# Shaping a minibinder around a nitroreductase phenylalanine

A phenylalanine on a target helix was the landmark of this site, surrounded by hydrophobic side chains of the starting binder. The target was a nitroreductase from Actinomycetota (possibly one domain of it), and the binder was a helical miniprotein of 71 residues. Nothing was measured experimentally: all structures and binding effects are computational predictions.

Target sequence: MVNGGYGLLVPRRSPFTSDRLLKTVNAFHDSVLRVTRGRVGWSADGMPVLRLTTVGRRSGQLRTVLLSSPIQFGDEWIVVGSKGGGERHADWFVNLRADPRVTVETKKYGVRTVTARIATPEQKAEWWPQAVAKFRHYGEFQSRTTRDIPMVVLKVSGD

Starting binder: SKKEKLISALISGASDDELSDALFDYLMEIYDKGISDEEPKKVLKKVVDTASEESLKALARLLAHFKAVLA

Predicted starting complex, target first:
Amino acid sequence: MVNGGYGLLVPRRSPFTSDRLLKTVNAFHDSVLRVTRGRVGWSADGMPVLRLTTVGRRSGQLRTVLLSSPIQFGDEWIVVGSKGGGERHADWFVNLRADPRVTVETKKYGVRTVTARIATPEQKAEWWPQAVAKFRHYGEFQSRTTRDIPMVVLKVSGD
Amino acid sequence: SKKEKLISALISGASDDELSDALFDYLMEIYDKGISDEEPKKVLKKVVDTASEESLKALARLLAHFKAVLA
């Protein structure tokens, strides 16, 4: 199934398009952070990791996801709503678009409240090639969908 | 079991390939059987004191790759 593990891409259909499996993978990663007291898991493949908490649009409940950031301009970190090139936006992005006041946690700054900013078309045109250079699968994900994959700016040190 | 294979791979410091295979098999078992997301916490509790930091970093890296497909 995997070719050496380093280039693992799973099929786009079930099971690895499942929101339930995403929750399990997030819980696993979050458990690594918690059990190691933050020593392990705040970085992956040379990209820093943040924990993003949004308010569920329908439920009003807090929703948490761990995301890697391919680009940082100081304390402004860019995250990508690729959802593996799926046809629908990731839930965290939909929530953030509806209410941009979100909570982020990073190793350096801890927990902060920030107002997310969705990249303009001009910003995305500038930043997208840099994101692909950092994590080439973003280009592959975009080729799988007509959805314009969003980029979001988070000032991780807080508003 | 798939869980025990993953735990053994983490404790022994298995290669990235072996760890990737063990992790994938475990995730598929969890998905197929509808197993709770509390099970990964139990795995971590069993290995936190014995697995190397490098093995845990490899696990986090692999989990991030799976999320690139899912998130």

That phenylalanine was target F28, touched by binder L6 on helix 1, L23 and Y26 on helix 2, P40, V43 and L44 on helix 3, and L59 and L63 on helix 4. A script chose the substitutions, all in the binder. Each mutant was built on and compared with the incumbent, the best design up to that point.

## Mutant 1: I30T/P40E/L56S

I30T/P40E/L56S was predicted to be strongly deleterious. Binder I30 had packed against target T24 and binder P40 against target F28, while binder L56 lay at the fringe of the interface. The mutant could not be placed reliably on the target. Making all three positions polar probably weakened hydrophobic packing, though no single substitution could be blamed.

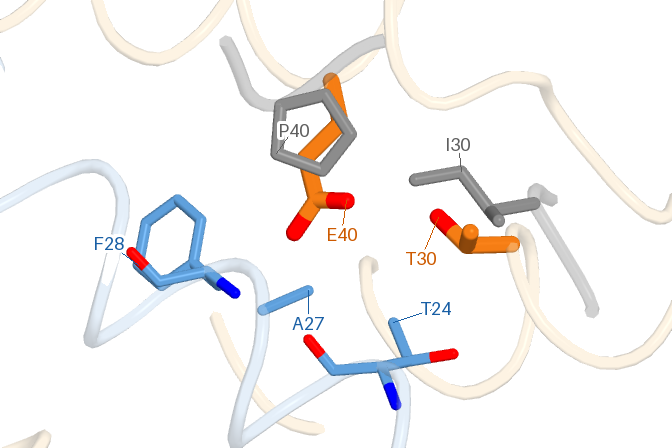
P40E and I30T beside target T24, A27 and F28, with old side chains in gray, new ones in orange and target residues in blue. In every panel, a dashed line is a polar contact in that particular model; only those that persist from model to model count as bonds in the text.

## Mutant 2: V43I/L63F

The prediction for V43I/L63F was strongly deleterious. Binder V43 had touched target F28, and binder L63 had sat against target V25, F28 and H29. Both replacements were hydrophobic but larger, and no credible binding mode emerged, suggesting limited room around the ring.

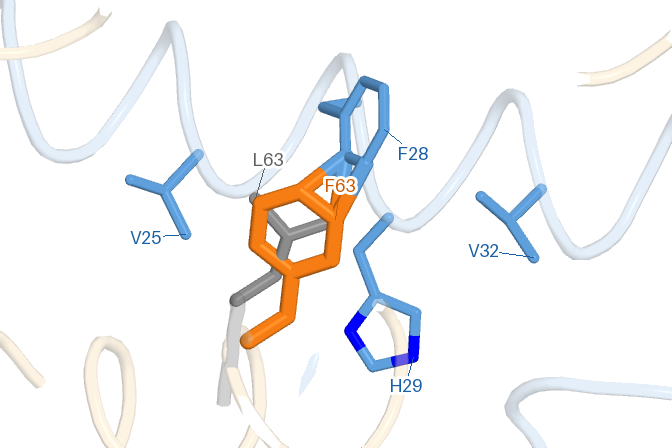
L63F with target V25, F28, H29 and V32.

## Mutant 3: F66Y/K67L

F66Y/K67L was predicted to be beneficial and became the incumbent. On helix 4, binder F66 had touched target L8, whereas the tyrosine packed against target F16 and V25. The new leucine kept the lysine's packing against target V25, N26, H29 and L66, giving up its hydrogen bond to H29. Binder H65 and V69 also reached target F135, although binder A71 lost a backbone hydrogen bond to target K83.

Leucine may have suited this partly hydrophobic patch by sparing the cost of burying a charge, but the substitutions were not separated.

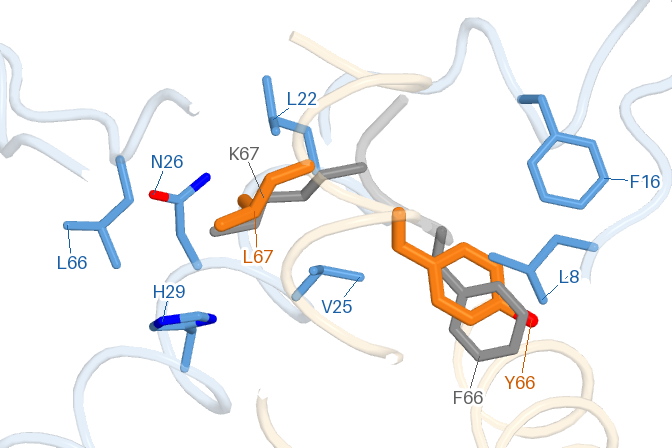
K67L and F66Y among target L8, F16, L22, V25, N26, H29 and L66.

## Mutant 4: V43S/L70I/A71V

The combination V43S/L70I/A71V was predicted to be highly deleterious. Serine at binder position 43 no longer held target F28, and binder L6 lost the ring too. Isoleucine at 70 kept target F16, L22 and V25 but dropped L21. The terminal valine exchanged a backbone hydrogen bond to target W92 for bonds to S82 and K83, and packed against target L67. Those gains apparently could not offset the thinner hydrophobic packing.

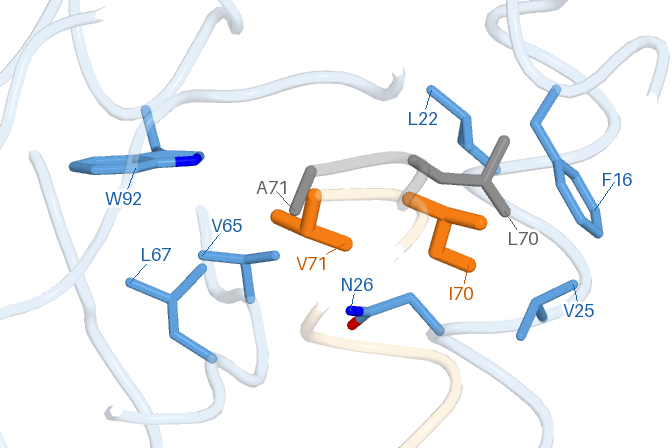
A71V and L70I with target F16, L22, V25, N26, V65, L67 and W92.

## Mutant 5: G34N

G34N was predicted to be beneficial and joined F66Y/K67L in the incumbent. The glycine, in the loop after binder helix 2, had only grazed target R20. Asparagine hydrogen-bonded to that arginine, as did the backbone of binder I30, while binder L67 lost contact with target N26. An amide oxygen is a natural partner for arginine, which plausibly explained the gain.

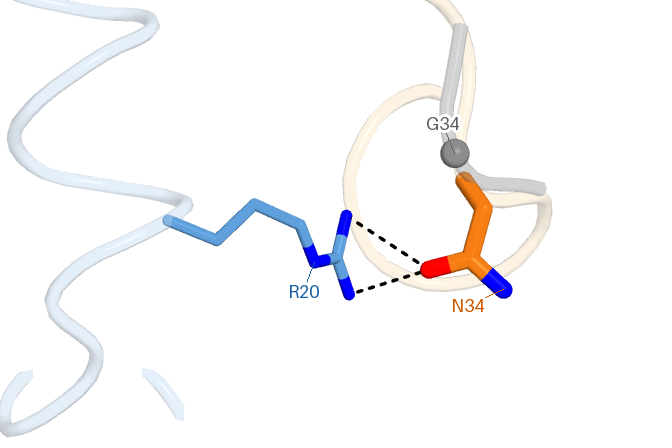
G34N next to target R20.

## Mutant 6: Y31N/R61W

A deleterious effect was predicted for Y31N/R61W. On helix 2, binder Y31 had covered target P15, S18 and L21 and made a backbone hydrogen bond to R20; asparagine kept only L21. On helix 4, tryptophan extended the arginine's contact with target A44 to L8, L9 and D45, and binder D21 gained salt bridges to target R12 and R13. However, binder Y66 left target F16 and binder I30 lost its bond to target R20. Which substitution did the harm was unresolved.

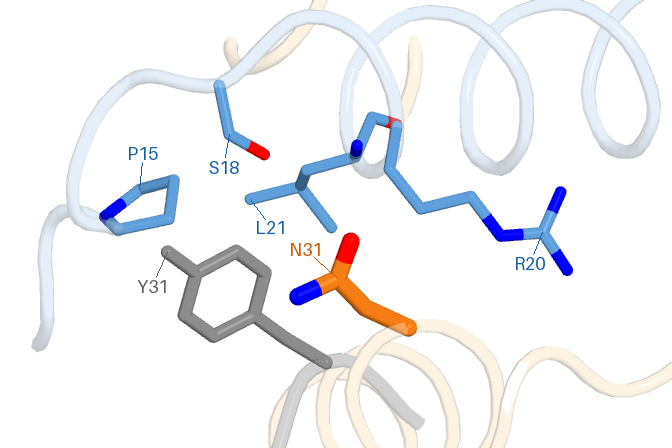
Y31N with target P15, S18, R20 and L21.

## Mutant 7: M28S/R61Q

M28S/R61Q was predicted to be severely deleterious. Binder M28, on helix 2, had packed against target P15 and F16, and serine made no lasting contact. Glutamine at 61 touched target L9 instead of A44. The binder shifted, and its L27 and Y31 lost target L21 and P15, respectively. Removing methionine's long nonpolar side chain was a plausible cause, though it was not tested alone.

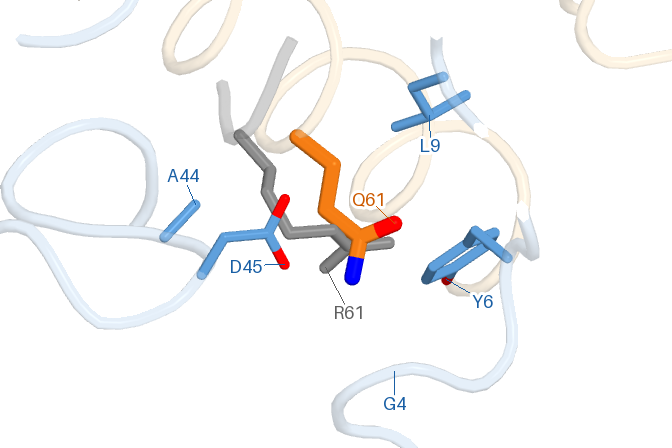
R61Q near target G4, Y6, L9, A44 and D45.

## Mutant 8: L63M

On its own, L63M was predicted to be strongly deleterious. Methionine touched target F28 and H29 just as leucine had, while binder V43 lost F28. That modest change hardly explained so large a penalty. Perhaps leucine's compact, branched shape fitted here in a way that a longer side chain could not.

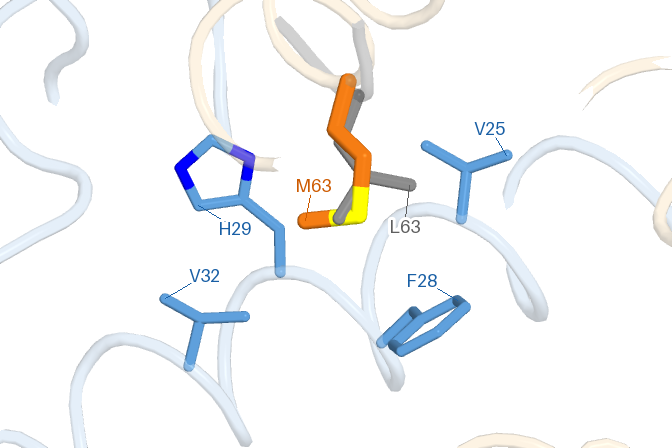
L63M against target V25, F28, H29 and V32.

## Mutant 9: Y31F/L63Y

Y31F/L63Y was predicted to be highly deleterious. No trustworthy complex was obtained, so the old contacts of binder 31 with target P15, S18 and L21, and of binder 63 with target F28 and H29, could not be followed. Given L63M, the bulky tyrosine was a likelier culprit than the missing hydroxyl at 31.

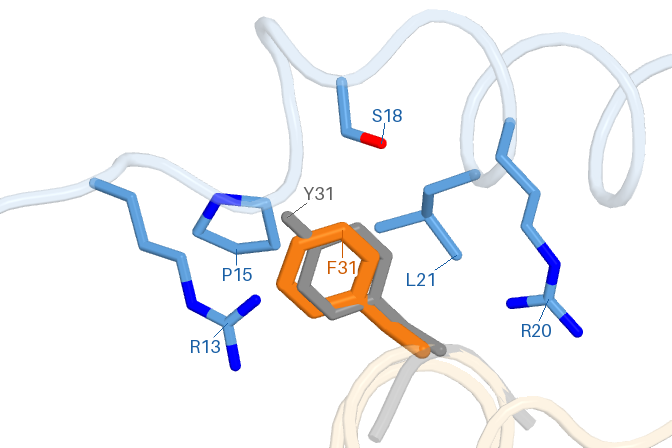
Y31F with target R13, P15, S18, R20 and L21.

## Mutant 10: S20E/L23K/V43I

For S20E/L23K/V43I, the predicted effect was strongly deleterious. Binder S20 had only brushed target Y6, G7 and L8, but binder L23 and V43 had both packed against target F28. The mutant had no dependable placement. A charge in that hydrophobic cluster may have been costly, although V43I, shared with mutant 2, was also suspect.

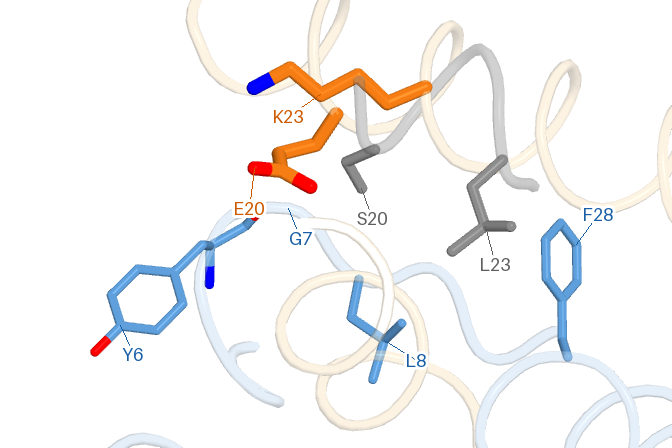
S20E and L23K laid onto the earlier design's pose, with target Y6, G7, L8 and F28.

## Mutant 11: Y31K

Y31K was predicted to be neutral, and the incumbent stayed. Of the tyrosine's target partners, lysine kept only L21, and binder L27, M28 and I30 also lost contacts. Meanwhile, binder D17 formed a salt bridge with target R12 and binder D16 touched target L9. The gains may have balanced the losses; either way, the ring at 31 appeared dispensable.

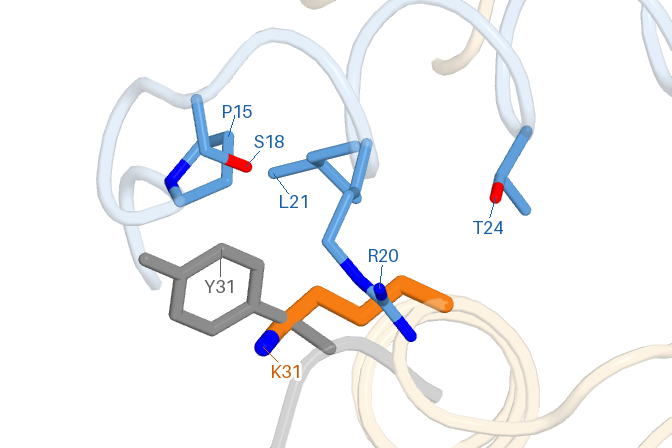
Y31K with target P15, S18, R20, L21 and T24.

## Mutant 12: I30F/K41R

I30F/K41R was predicted to be deleterious. Binder I30 had packed against target T24 and bonded through its backbone to target R20, whereas phenylalanine only skimmed T24. Binder N34 lost its bond to R20 as well. On helix 3, arginine replaced a scarcely engaged lysine and put its positive charge near target R34. Either repulsion or the loosened hold on R20 could have contributed.

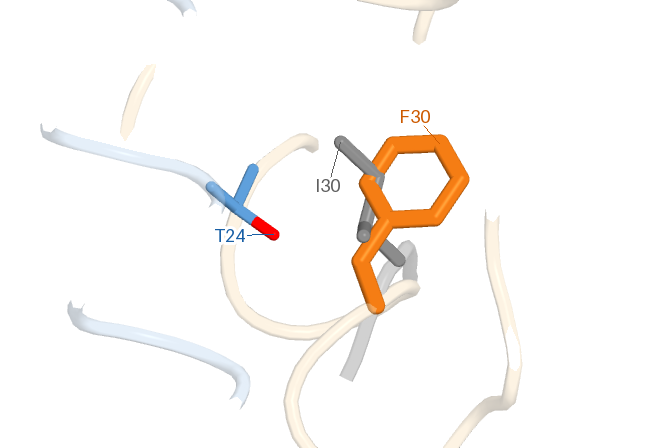
I30F beside target T24.

## Mutant 13: L6G

L6G was predicted to be severely deleterious. Binder L6 had reached target F28 from helix 1, and without it no convincing complex was modelled. Glycine removes the side chain and destabilizes helices, so the binder's own fold may have suffered too.

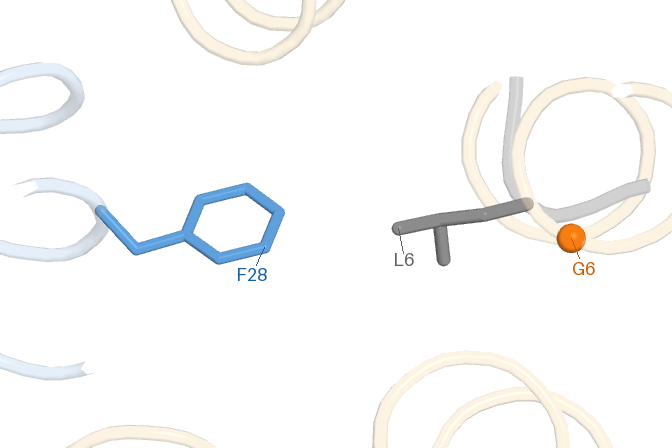
L6G laid onto the earlier design's pose, with target F28.

## Mutant 14: L6R

The prediction for L6R was strongly deleterious. Leucine's contact with target F28 again gave way to an uncertain placement. Arginine is long and suits helices, so the two results together suggested that position 6 needed hydrophobic bulk.

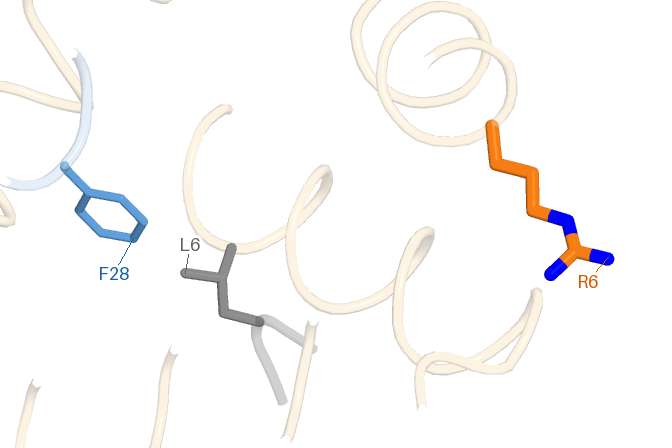
L6R laid onto the earlier design's pose, with target F28.

## Mutant 15: Y66R

Y66R was predicted to be highly deleterious. Binder Y66 had spanned target L8, F16 and V25, and arginine retained only V25. Binder L6 and L27 lost target F28 and L21, respectively, and new backbone bonds from binder A71 to target S82 and K83 did not compensate. This nonpolar patch seemed to prefer an aromatic ring to a flexible, charged chain.

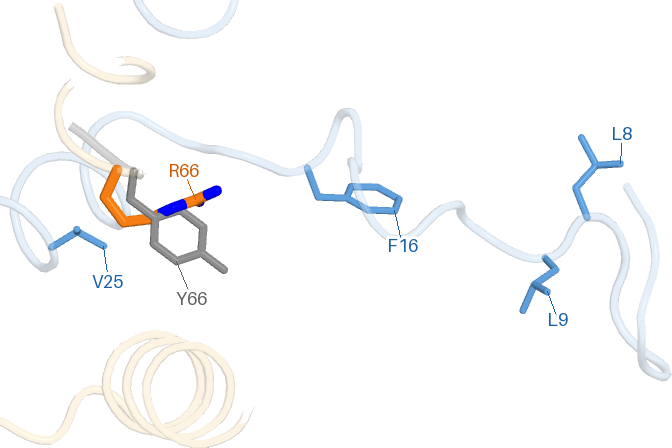
Y66R among target L8, L9, F16 and V25.

## Mutant 16: P40A

P40A was predicted to be deleterious. Proline, in binder helix 3, had packed against target F28, which alanine hardly reached. Binder L6, L23 and Y26 also lost F28, despite new contacts elsewhere with target R20, L21 and A27. Proline's rigid ring may have helped organize the whole cluster.

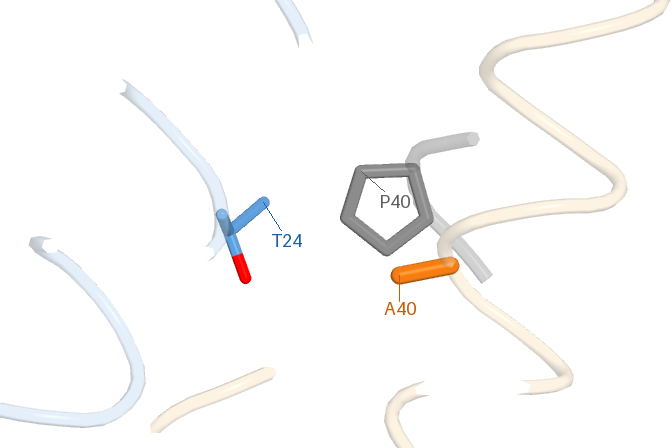
P40A near target T24, with the old binder laid onto the new pose.

## Mutant 17: P40D

A strongly deleterious effect was predicted for P40D. With aspartate replacing the proline against target F28, no reliable arrangement was found. A carboxylate beside an aromatic face probably added a desolvation cost to the lost packing, consistent with the milder result for alanine and with mutant 1, which carried P40E.

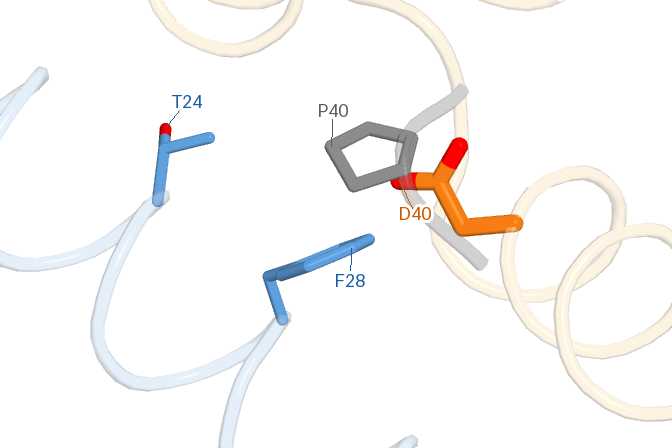
P40D with target T24 and F28.

## Mutant 18: Y31K/A60V/H65Y

Y31K/A60V/H65Y was predicted to be beneficial and took over as the incumbent. On helix 4, binder A60 had made only glancing contacts, whereas valine packed against target V32, G41 and A44. Binder H65 had touched target Y6 and F135; tyrosine instead packed against target P11 and H137 and hydrogen-bonded to S14. Lysine at 31 made little contact, and binder L6 and L23 left target F28.

Since Y31K alone had been neutral, the gain probably came from valine filling spare room, tyrosine adding a ring with a hydroxyl, or both.

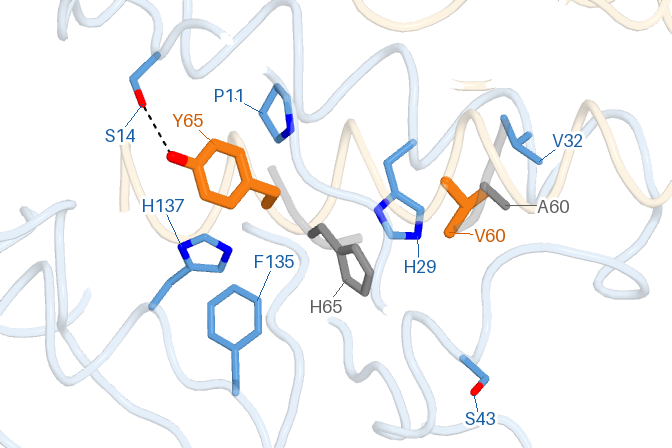
H65Y and A60V with target P11, S14, H29, V32, S43, F135 and H137.

## Mutant 19: L59Y/L62E

L59Y/L62E was predicted to be strongly deleterious. On helix 4, binder L59 had only grazed target V32, and tyrosine reached target F28. Binder L62 had packed against target P11, but glutamate found no stable partner. The binder moved, its Y26 losing target F28 and its D37 losing a salt bridge to target K23. Crowding at F28 or lost packing at P11 might have driven the shift.

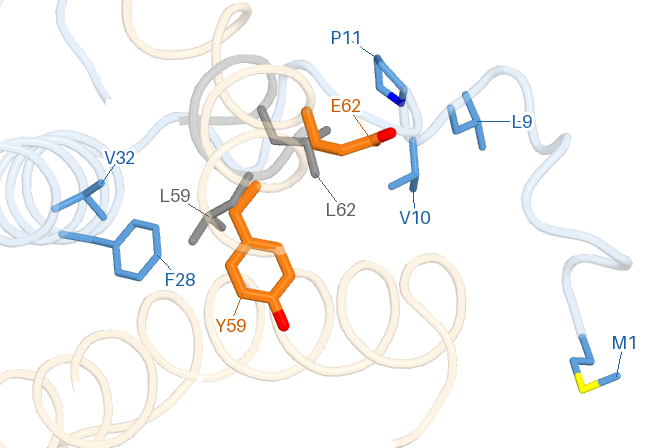
L62E and L59Y with target M1, L9, V10, P11, F28 and V32.

## The final design and what the target wants

The best design was mutant 18, carrying Y31K/G34N/A60V/H65Y/F66Y/K67L. It was predicted to be far better than the start, with a confidently modelled interface.

Final binder: SKKEKLISALISGASDDELSDALFDYLMEIKDKNISDEEPKKVLKKVVDTASEESLKALVRLLAYYLAVLA

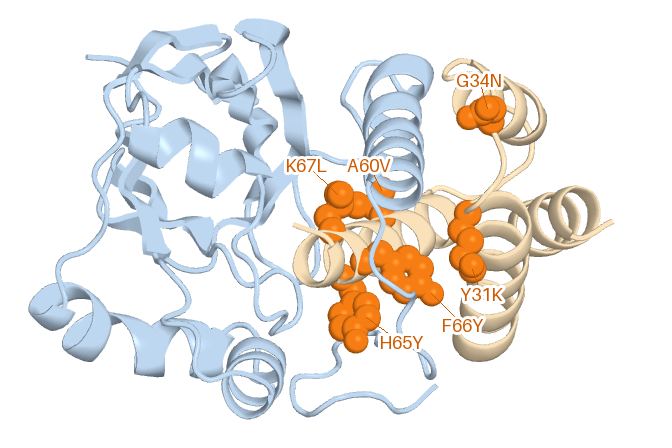
The final complex, with the target in pale blue, the binder in pale orange and side chains that differ from the start as orange spheres.

Above all, the predictions favored a closely fitted hydrophobic cluster around target F28, formed in the end by binder Y26, P40, V43, L44 and L63. Proline at 40 and leucine at 63 were preferred to every alternative tried. Leucine at 6 was also favored, although its direct contact did not persist.

Along helix 4, they favored a small hydrophobic residue at binder 60, tyrosine at 65 toward target P11, S14 and H137, an aromatic ring at 66, and leucine at 67, with 60, 65 and 67 tested only in combination. Binder M28 and L62 covered target P15 and P11, and binder L70 packed against target L21, L22 and V25.

Polar groups suited the edges, where binder D21 and D25 paired with target R13, binder D37 with target K23, and binder E53 with target R39. Asparagine at binder 34 was favored, though its bond to target R20 was not evident in the final model, and position 31 tolerated lysine.

The predictions argued against charge at binder 6, 40 or 66, against stripping side chains from the F28 cluster, and against pushing larger ones into it.